# Exploring replacements in a nanobody against 5-hydroxyisourate hydrolase

The target is a bacterial 5-hydroxyisourate hydrolase, an enzyme of uric acid breakdown.

Target sequence: MGLSTHILDLVTGMPAKGVKVSLSIDGEPAGESVTNDDGRCTDLLGARPLKAGVYRLVFHAGDYLGRSDEPPFFDVIPIDFTVTDTERHYHVPLLLSPFGYSTYRGS

The site combines strand residues H6, L8, G13, M14, P15, L95 and S97 with loop residues L10, V11, T12, R40, H91, P93 and Y104. It offers hydrophobic side chains, accessible backbone and several polar groups.

Starting nanobody: EVQLVESGGGLVQAGGSLRLSCAASGSTIGDKIVGWYRQAPGKQRVVVASILFGGQLLYSNSVKGRFTISRDNAKNTVYLQMNSLKPEDTAVYYCWLYDGSEDNYWGQGTQVTVSS

Backbone model:
Amino acid sequence: MGLSTHILDLVTGMPAKGVKVSLSIDGEPAGESVTNDDGRCTDLLGARPLKAGVYRLVFHAGDYLGRSDEPPFFDVIPIDFTVTDTERHYHVPLLLSPFGYSTYRGS
Amino acid sequence: EVQLVESGGGLVQAGGSLRLSCAASGSTIGDKIVGWYRQAPGKQRVVVASILFGGQLLYSNSVKGRFTISRDNAKNTVYLQMNSLKPEDTAVYYCWLYDGSEDNYWGQGTQVTVSS
Repeated sequence: MGLSTHILDLVTGMPAKGVKVSLSIDGEPAGESVTNDDGRCTDLLGARPLKAGVYRLVFHAGDYLGRSDEPPFFDVIPIDFTVTDTERHYHVPLLLSPFGYSTYRGS
Repeated sequence: EVQLVESGGGLVQAGGSLRLSCAASGSTIGDKIVGWYRQAPGKQRVVVASILFGGQLLYSNSVKGRFTISRDNAKNTVYLQMNSLKPEDTAVYYCWLYDGSEDNYWGQGTQVTVSS
């Protein structure tokens, strides 16, 4: 069951706790969660089977990044990806820095 | 099991150079994210330099132009070339590996001391 994400804070080398993550599928809201101590969301899709479509993860990083004395550069980070093979797991992590981020299809 | 073993730390005069090495075992480094972090006395451990997926290099502002991260995949080893060292570079330096999923790994650290 089929979709996961993980946020790693590249400044500390540690997971990013407390970041709100929302999911939509083909433009329709599908789930919302907050990253735990391991930087993971455990309930975005829940028990629902993966369906083919265009998925959007939105990482609400602004409050997390704004824990410093400076206002954050990034606020929301939307990532679109296509699911075609519904029999595989999709891991779509975020590597987060104050002025840059990376995402990729993980293993 | 994944292990990271740092070497190359020591005492050096300001303006000098050191090269840190990190030998990895239990995981290949070429398809991973690797980096160096440092912790000065009484401070949080923070990033110095990283090699991200695709080979993109990231440096903290305090070391740009002076430090170079690199890796040798055949030797499964990550390096940090540190030039123009300053007393504020004094810290324990840690090698770091992130497998791109949820697992990160830390070395035991190597002390770098820069005297004025």

Numbering runs sequentially along each chain. In the binder's framework, Y37 and V47 hydrogen-bond to the backbone of target L10 and V11, respectively. Among its binding loops, CDR1 touches target L95, CDR2 meets target L10 and Y104, and CDR3 reaches target H6, L8, G13, R40, L95 and Y104.

All structures and effects on binding described here are computed, and none is measured. Each round alters the running best and is judged against it.

## Round 1: Y98M

Y98M in CDR3 is predicted to be tolerated, with no clear gain. The tyrosine hydrogen-bonds to target H6 and lies against H6, L8 and L95, whereas methionine keeps only L95. New hydrogen bonds elsewhere, including from binder E102 to target H6 and H91, may compensate. The starting design remains the running best.

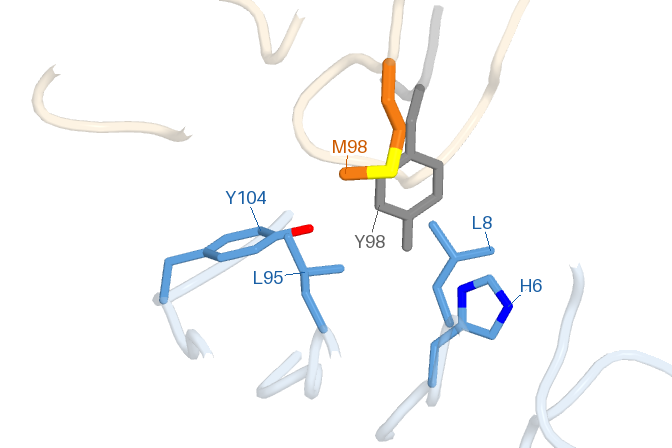
Y98M beside target H6, L8, L95 and Y104, with the old side chain gray, the new one orange and target residues blue. Only one of the repeated predictions is pictured each time, with dashes for its possible hydrogen bonds; the text follows the consensus of the predictions, so the two can differ.

## Round 2: Y98Q

Y98Q is predicted to weaken binding greatly. Glutamine only grazes target L8, and the hydrogen bond to H6 is gone. Although its amide can form hydrogen bonds, it apparently cannot stand in for the broad ring, so tyrosine stays.

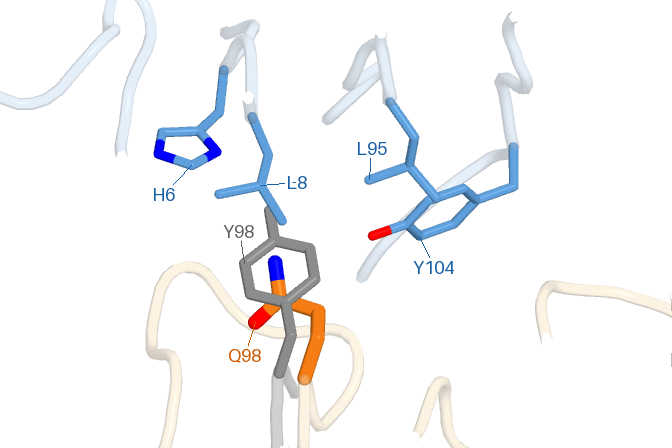
Y98Q with target H6, L8, L95 and Y104.

## Round 3: F53S

The calculation strongly disfavors F53S in CDR2. Phenylalanine rests against target Y104, a contact that a small polar serine would probably lose. The variant cannot be placed reliably on the target, so this remains an inference.

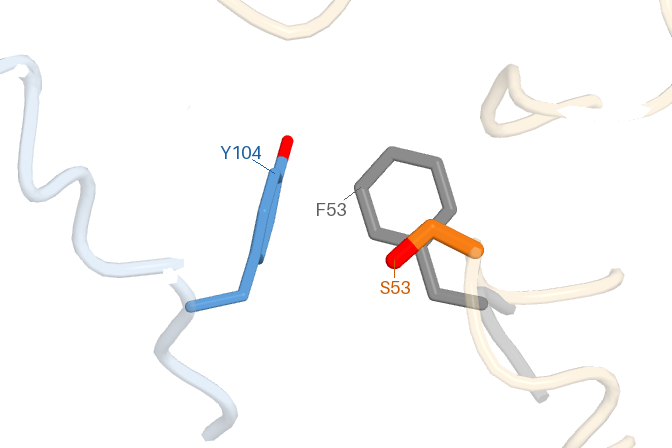
F53S next to target Y104.

## Round 4: N104S

N104S in CDR3 leaves predicted binding about the same and is not adopted. Asparagine hydrogen-bonds to the backbone of target G13, which the shorter serine scarcely reaches. That bond seems to add little, perhaps because water can satisfy the same groups.

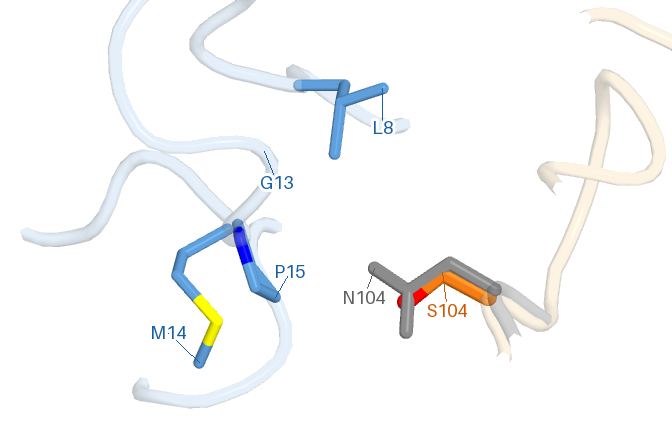
Binder N104S near target L8, G13, M14 and P15.

## Round 5: S101R

S101R in CDR3 is predicted to be neutral, and serine stays. Both residues hydrogen-bond to target H6 through their backbone, and the long, charged arginine side chain finds no steady partner.

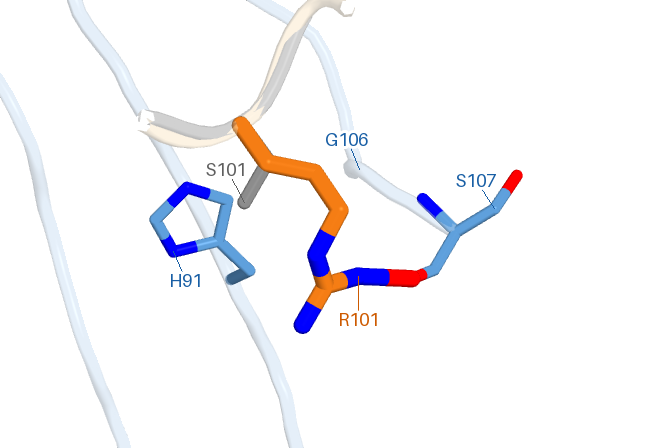
S101R with target H91, G106 and S107.

## Round 6: S101Q

S101Q is predicted to improve binding. The residue's backbone keeps its bond to target H6 and adds one to H91. Glutamine also lies along G106 and S107 at the target's C-terminus and hydrogen-bonds to the S107 backbone. Since arginine brings no gain, the fit of the neutral amide probably matters more than length alone. Q101 enters the running best.

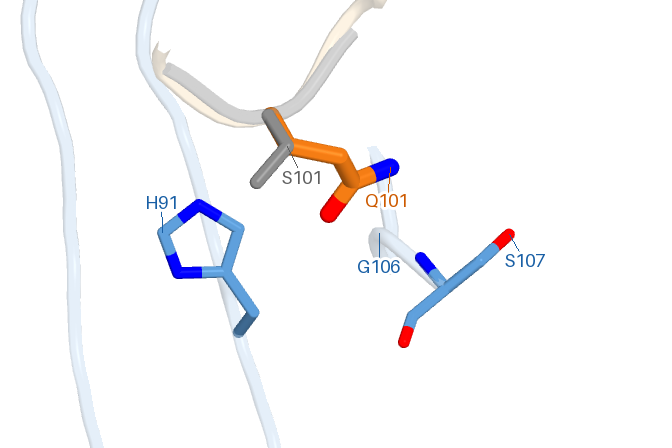
S101Q with target H91, G106 and S107.

## Round 7: N104I

N104I gives a better predicted binder and is carried forward. It trades the hydrogen bond to target G13 for contact with L8, M14 and P15. Round 4 suggests that the bond is dispensable, and covering these nonpolar side chains with a branched hydrocarbon plausibly supplies the gain.

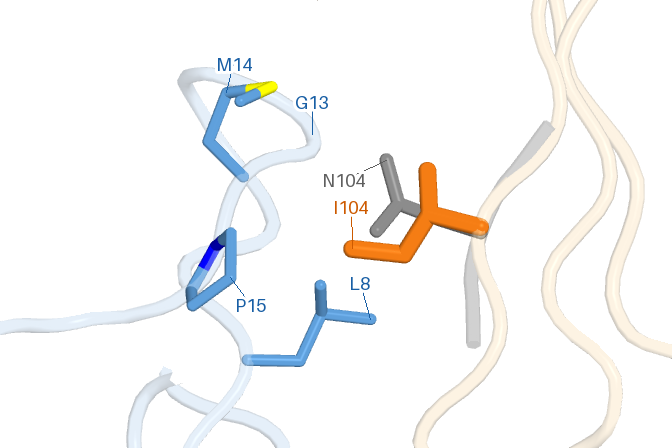
Binder N104I near target L8, G13, M14 and P15.

## Round 8: Y98R, Q101T, E102L and I104L

Together, the CDR3 replacements Y98R, Q101T, E102L and I104L are predicted to be highly damaging. They remove the ring that meets target H6 and L8, the amide that reaches S107 and the charge that pairs with R40, and they reshape the side chain beside M14. No dependable model of the complex emerges, and no single replacement can be blamed.

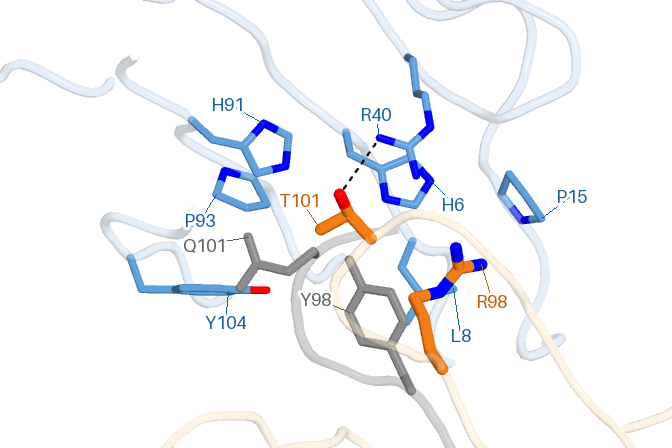
Q101T and Y98R amid target H6, L8, P15, R40, H91, P93 and Y104.

## Round 9: I29V, F53W, G100R and I104S

The combination of I29V, F53W, G100R and I104S is favored by the calculation, and all four join the running best. Binder W53 still lies against target Y104 and now hydrogen-bonds to it, as tryptophan's ring NH allows. Position 29 in CDR1 has no lasting target contact before or after.

In CDR3, R100 loses the backbone bond that glycine makes to target Y104, and binder S104 gives up the contacts with target L8, M14 and P15. Binder Y98 also leaves target L95, and Q101 loses its bond to target H91. Tryptophan is a plausible source of the gain, but this round cannot separate the contributions.

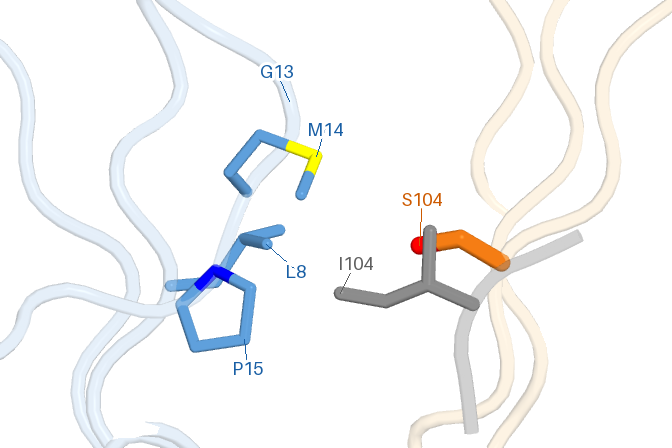
Binder I104S near target L8, G13, M14 and P15.

## Round 10: E102H

E102H in CDR3 is predicted to impair binding severely. Glutamate forms a salt bridge with target R40 and a hydrogen bond with H91. Histidine keeps the hydrogen bond and touches target H6, R40, H91 and P93, but has no negative charge. The wider contact apparently cannot repay the lost salt bridge, and glutamate stays.

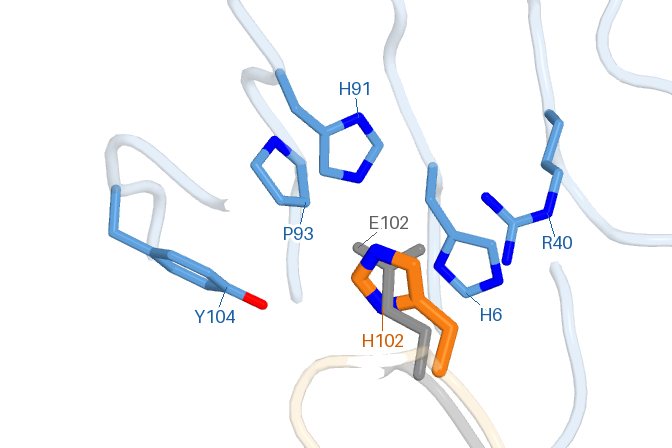
E102H among target H6, R40, H91, P93 and Y104.

## Round 11: V29I

Restoring isoleucine with V29I makes little difference to predicted binding. Neither residue contacts the target steadily, and a new contact between binder W53 and target L95 brings no evident benefit. The running best keeps V29.

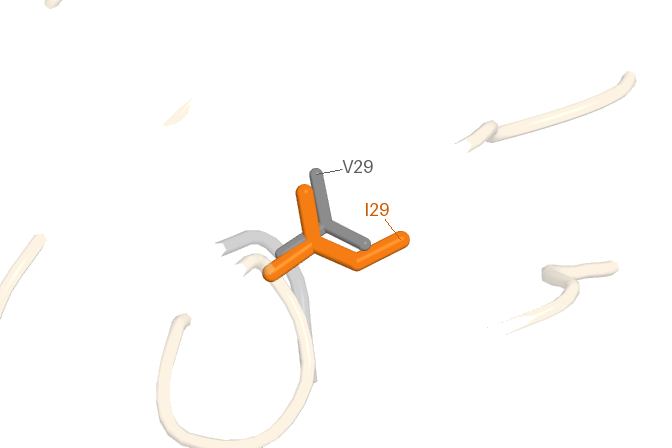
V29I, with no target residue near enough to be drawn.

## Round 12: L52Y, L58S, Y98E and S104P

With L52Y, L58S, Y98E and S104P, the nanobody is a far poorer predicted binder. Beforehand, L52 in CDR2 sits against target L10, and binder L58 brushes the same residue. The variant's placement is too uncertain to assign new contacts. Putting a charge near target L8 in place of the Y98 ring may be costly, and proline may constrain CDR3, but neither effect is isolated.

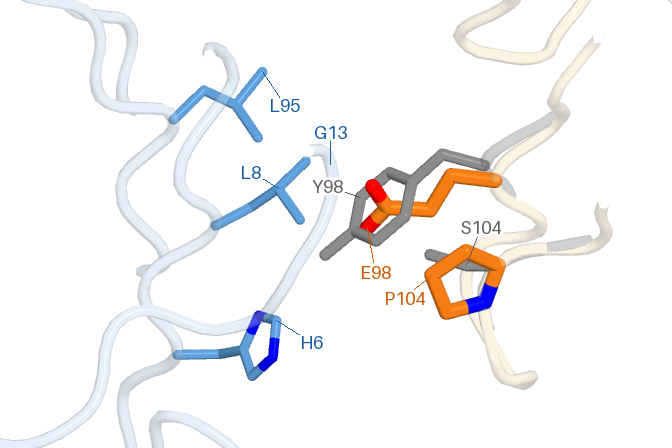
Y98E and S104P laid onto the earlier design's pose, with target H6, L8, G13 and L95.

## Round 13: I33P, Y98L, R100N and E102P

The set I33P, Y98L, R100N and E102P is predicted to weaken binding and is dropped. In CDR1, P33 loses isoleucine's contact with target L95. Binder L98 touches target L8 and L95 but lacks tyrosine's bond to H6, and P102 gives up the salt bridge.

In return, the backbones of binder N100 and P102 bond to target Y104 and H6, respectively, and binder D103 takes over the pairing with target R40. These contacts may cushion the loss.

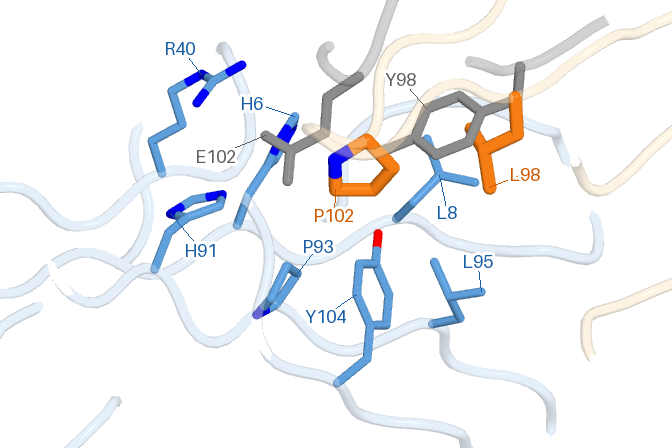
E102P and Y98L with target H6, L8, R40, H91, P93, L95 and Y104.

## Round 14: Y98M

On the present running best, Y98M is strongly disfavored by the calculation. Methionine touches target L8 and L95 but loses H6, while binder I33 and W96 lose contact with target L95 and G13, respectively. Similar losses are tolerated in round 1, so the contacts do not fully explain the difference. A replacement's effect can evidently change as the surrounding sequence changes.

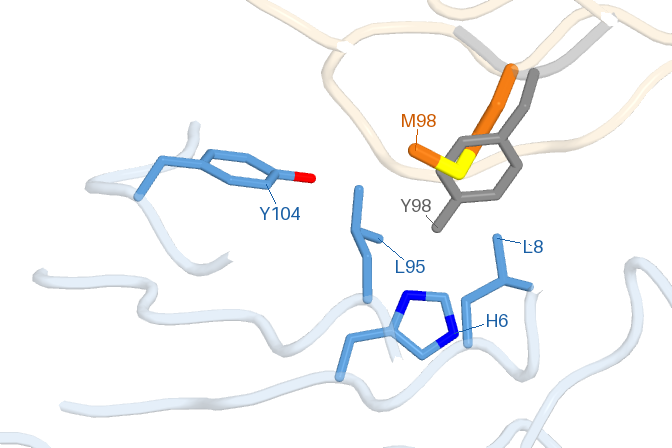
Y98M with target H6, L8, L95 and Y104.

## Round 15: I33T, L58D, Y98E and S104I

Combining I33T, L58D, Y98E and S104I is predicted to impair binding greatly. Binder T33 only skims target L10 and L95, D58 hardly reaches target S97, and E98 retains just faint contacts, with no bond to target H6. Binder I104 does settle against target M14 and P15, but any benefit appears to be outweighed, and the set is discarded.

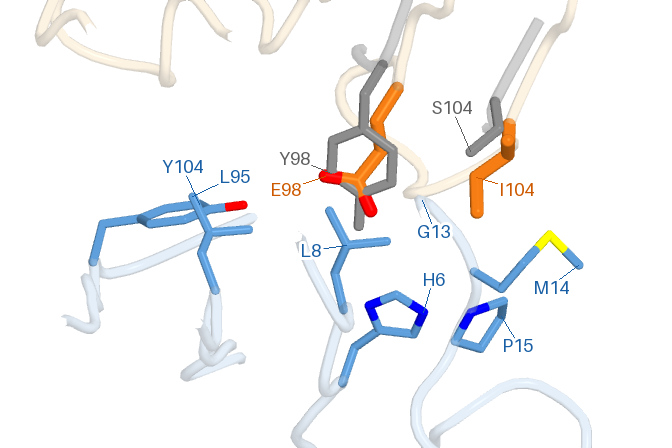
Y98E and S104I with target H6, L8, G13, M14, P15, L95 and Y104.

## Round 16: W53L

W53L yields a poorer predicted binder. Leucine still meets target Y104, but offers neither an aromatic face nor a side-chain hydrogen bond. This single replacement supports a role for tryptophan, which stays, without showing which feature matters more.

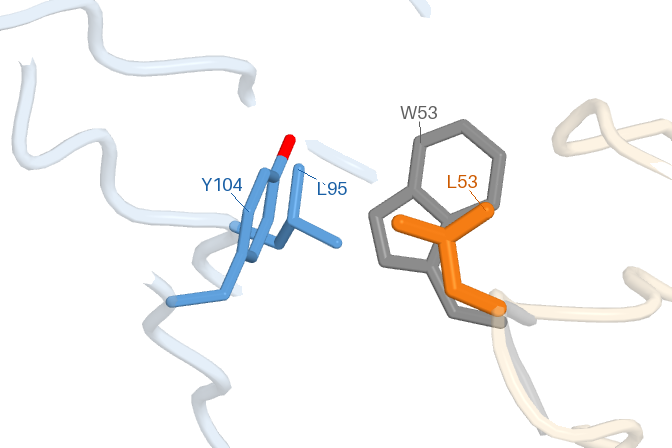
W53L beside target L95 and Y104.

## Round 17: S104I

On its own, S104I is predicted to strengthen binding, and it joins the running best. Serine makes only glancing contact with target G13, whereas isoleucine covers M14 and P15. Binder W96 also gains a bond to the target G13 backbone, and framework W106 meets target M14. This agrees with round 7 and suggests that the set in round 9 is favored despite its serine.

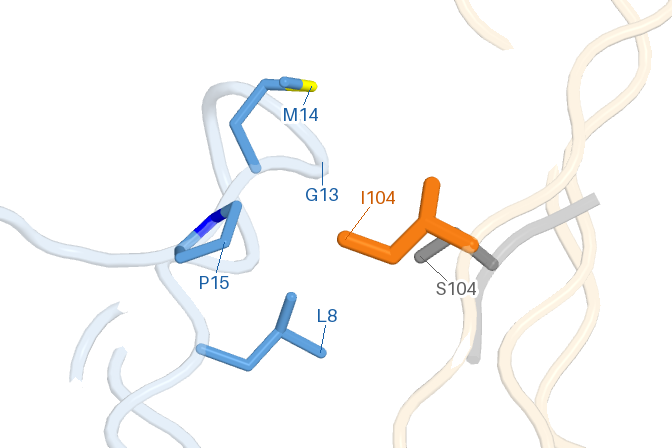
Binder S104I near target L8, G13, M14 and P15.

## Round 18: E102Y

E102Y is predicted to be very damaging, and glutamate is retained. Tyrosine spreads over target H6, H91, P93 and Y104 and bonds to the S107 backbone, but loses the R40 salt bridge and the H91 hydrogen bond. As with histidine, a ring seems a poor exchange for the charge.

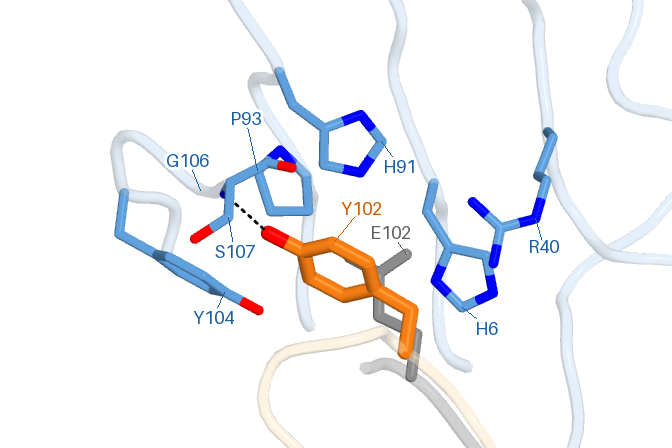
E102Y among target H6, R40, H91, P93, Y104, G106 and S107.

## The final design: I29V, F53W, G100R, S101Q and N104I

The overall best is the design from round 17. It is a far better predicted binder than the start, and its interface is modelled with confidence.

Final sequence: EVQLVESGGGLVQAGGSLRLSCAASGSTVGDKIVGWYRQAPGKQRVVVASILWGGQLLYSNSVKGRFTISRDNAKNTVYLQMNSLKPEDTAVYYCWLYDRQEDIYWGQGTQVTVSS

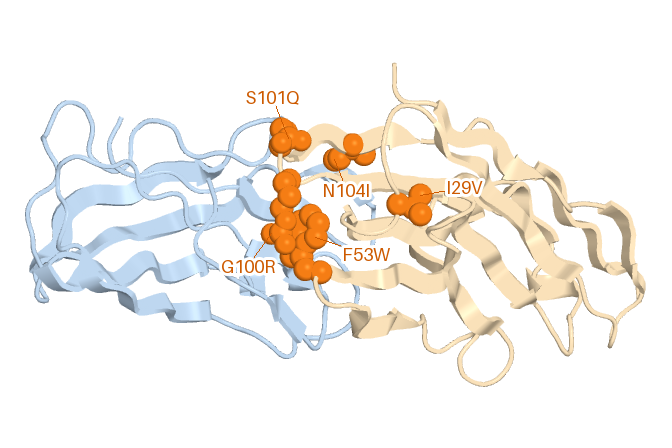
The whole final complex, with the target pale blue, the binder pale orange and side chains that differ from the start as orange spheres.

## What this target wants from a binder

The predictions favor a CDR3 matched to both the polar and the nonpolar parts of the site. At binder position 98 they favor tyrosine, which hydrogen-bonds to target H6 while covering L8. At 102 they favor glutamate, facing target R40 and H91. Glutamine suits binder position 101, where it can reach the target's C-terminus, and hydrophobic isoleucine suits 104, against target M14 and P15. In CDR2, tryptophan at 53 offers target Y104 both a ring and a hydrogen bond.

Binder I33, Y37, V47, L52, W96 and W106 complete the modelled interface, mostly along target residues 8 to 14, though none is tested alone. Position 29 accepts valine or isoleucine, and R100 has no demonstrated benefit of its own.

The predictions argue against shrinking binder residue 53, replacing the tyrosine at 98, leaving a small polar residue at 104, or trading the negative charge at 102 for a ring, even one that touches more of the target.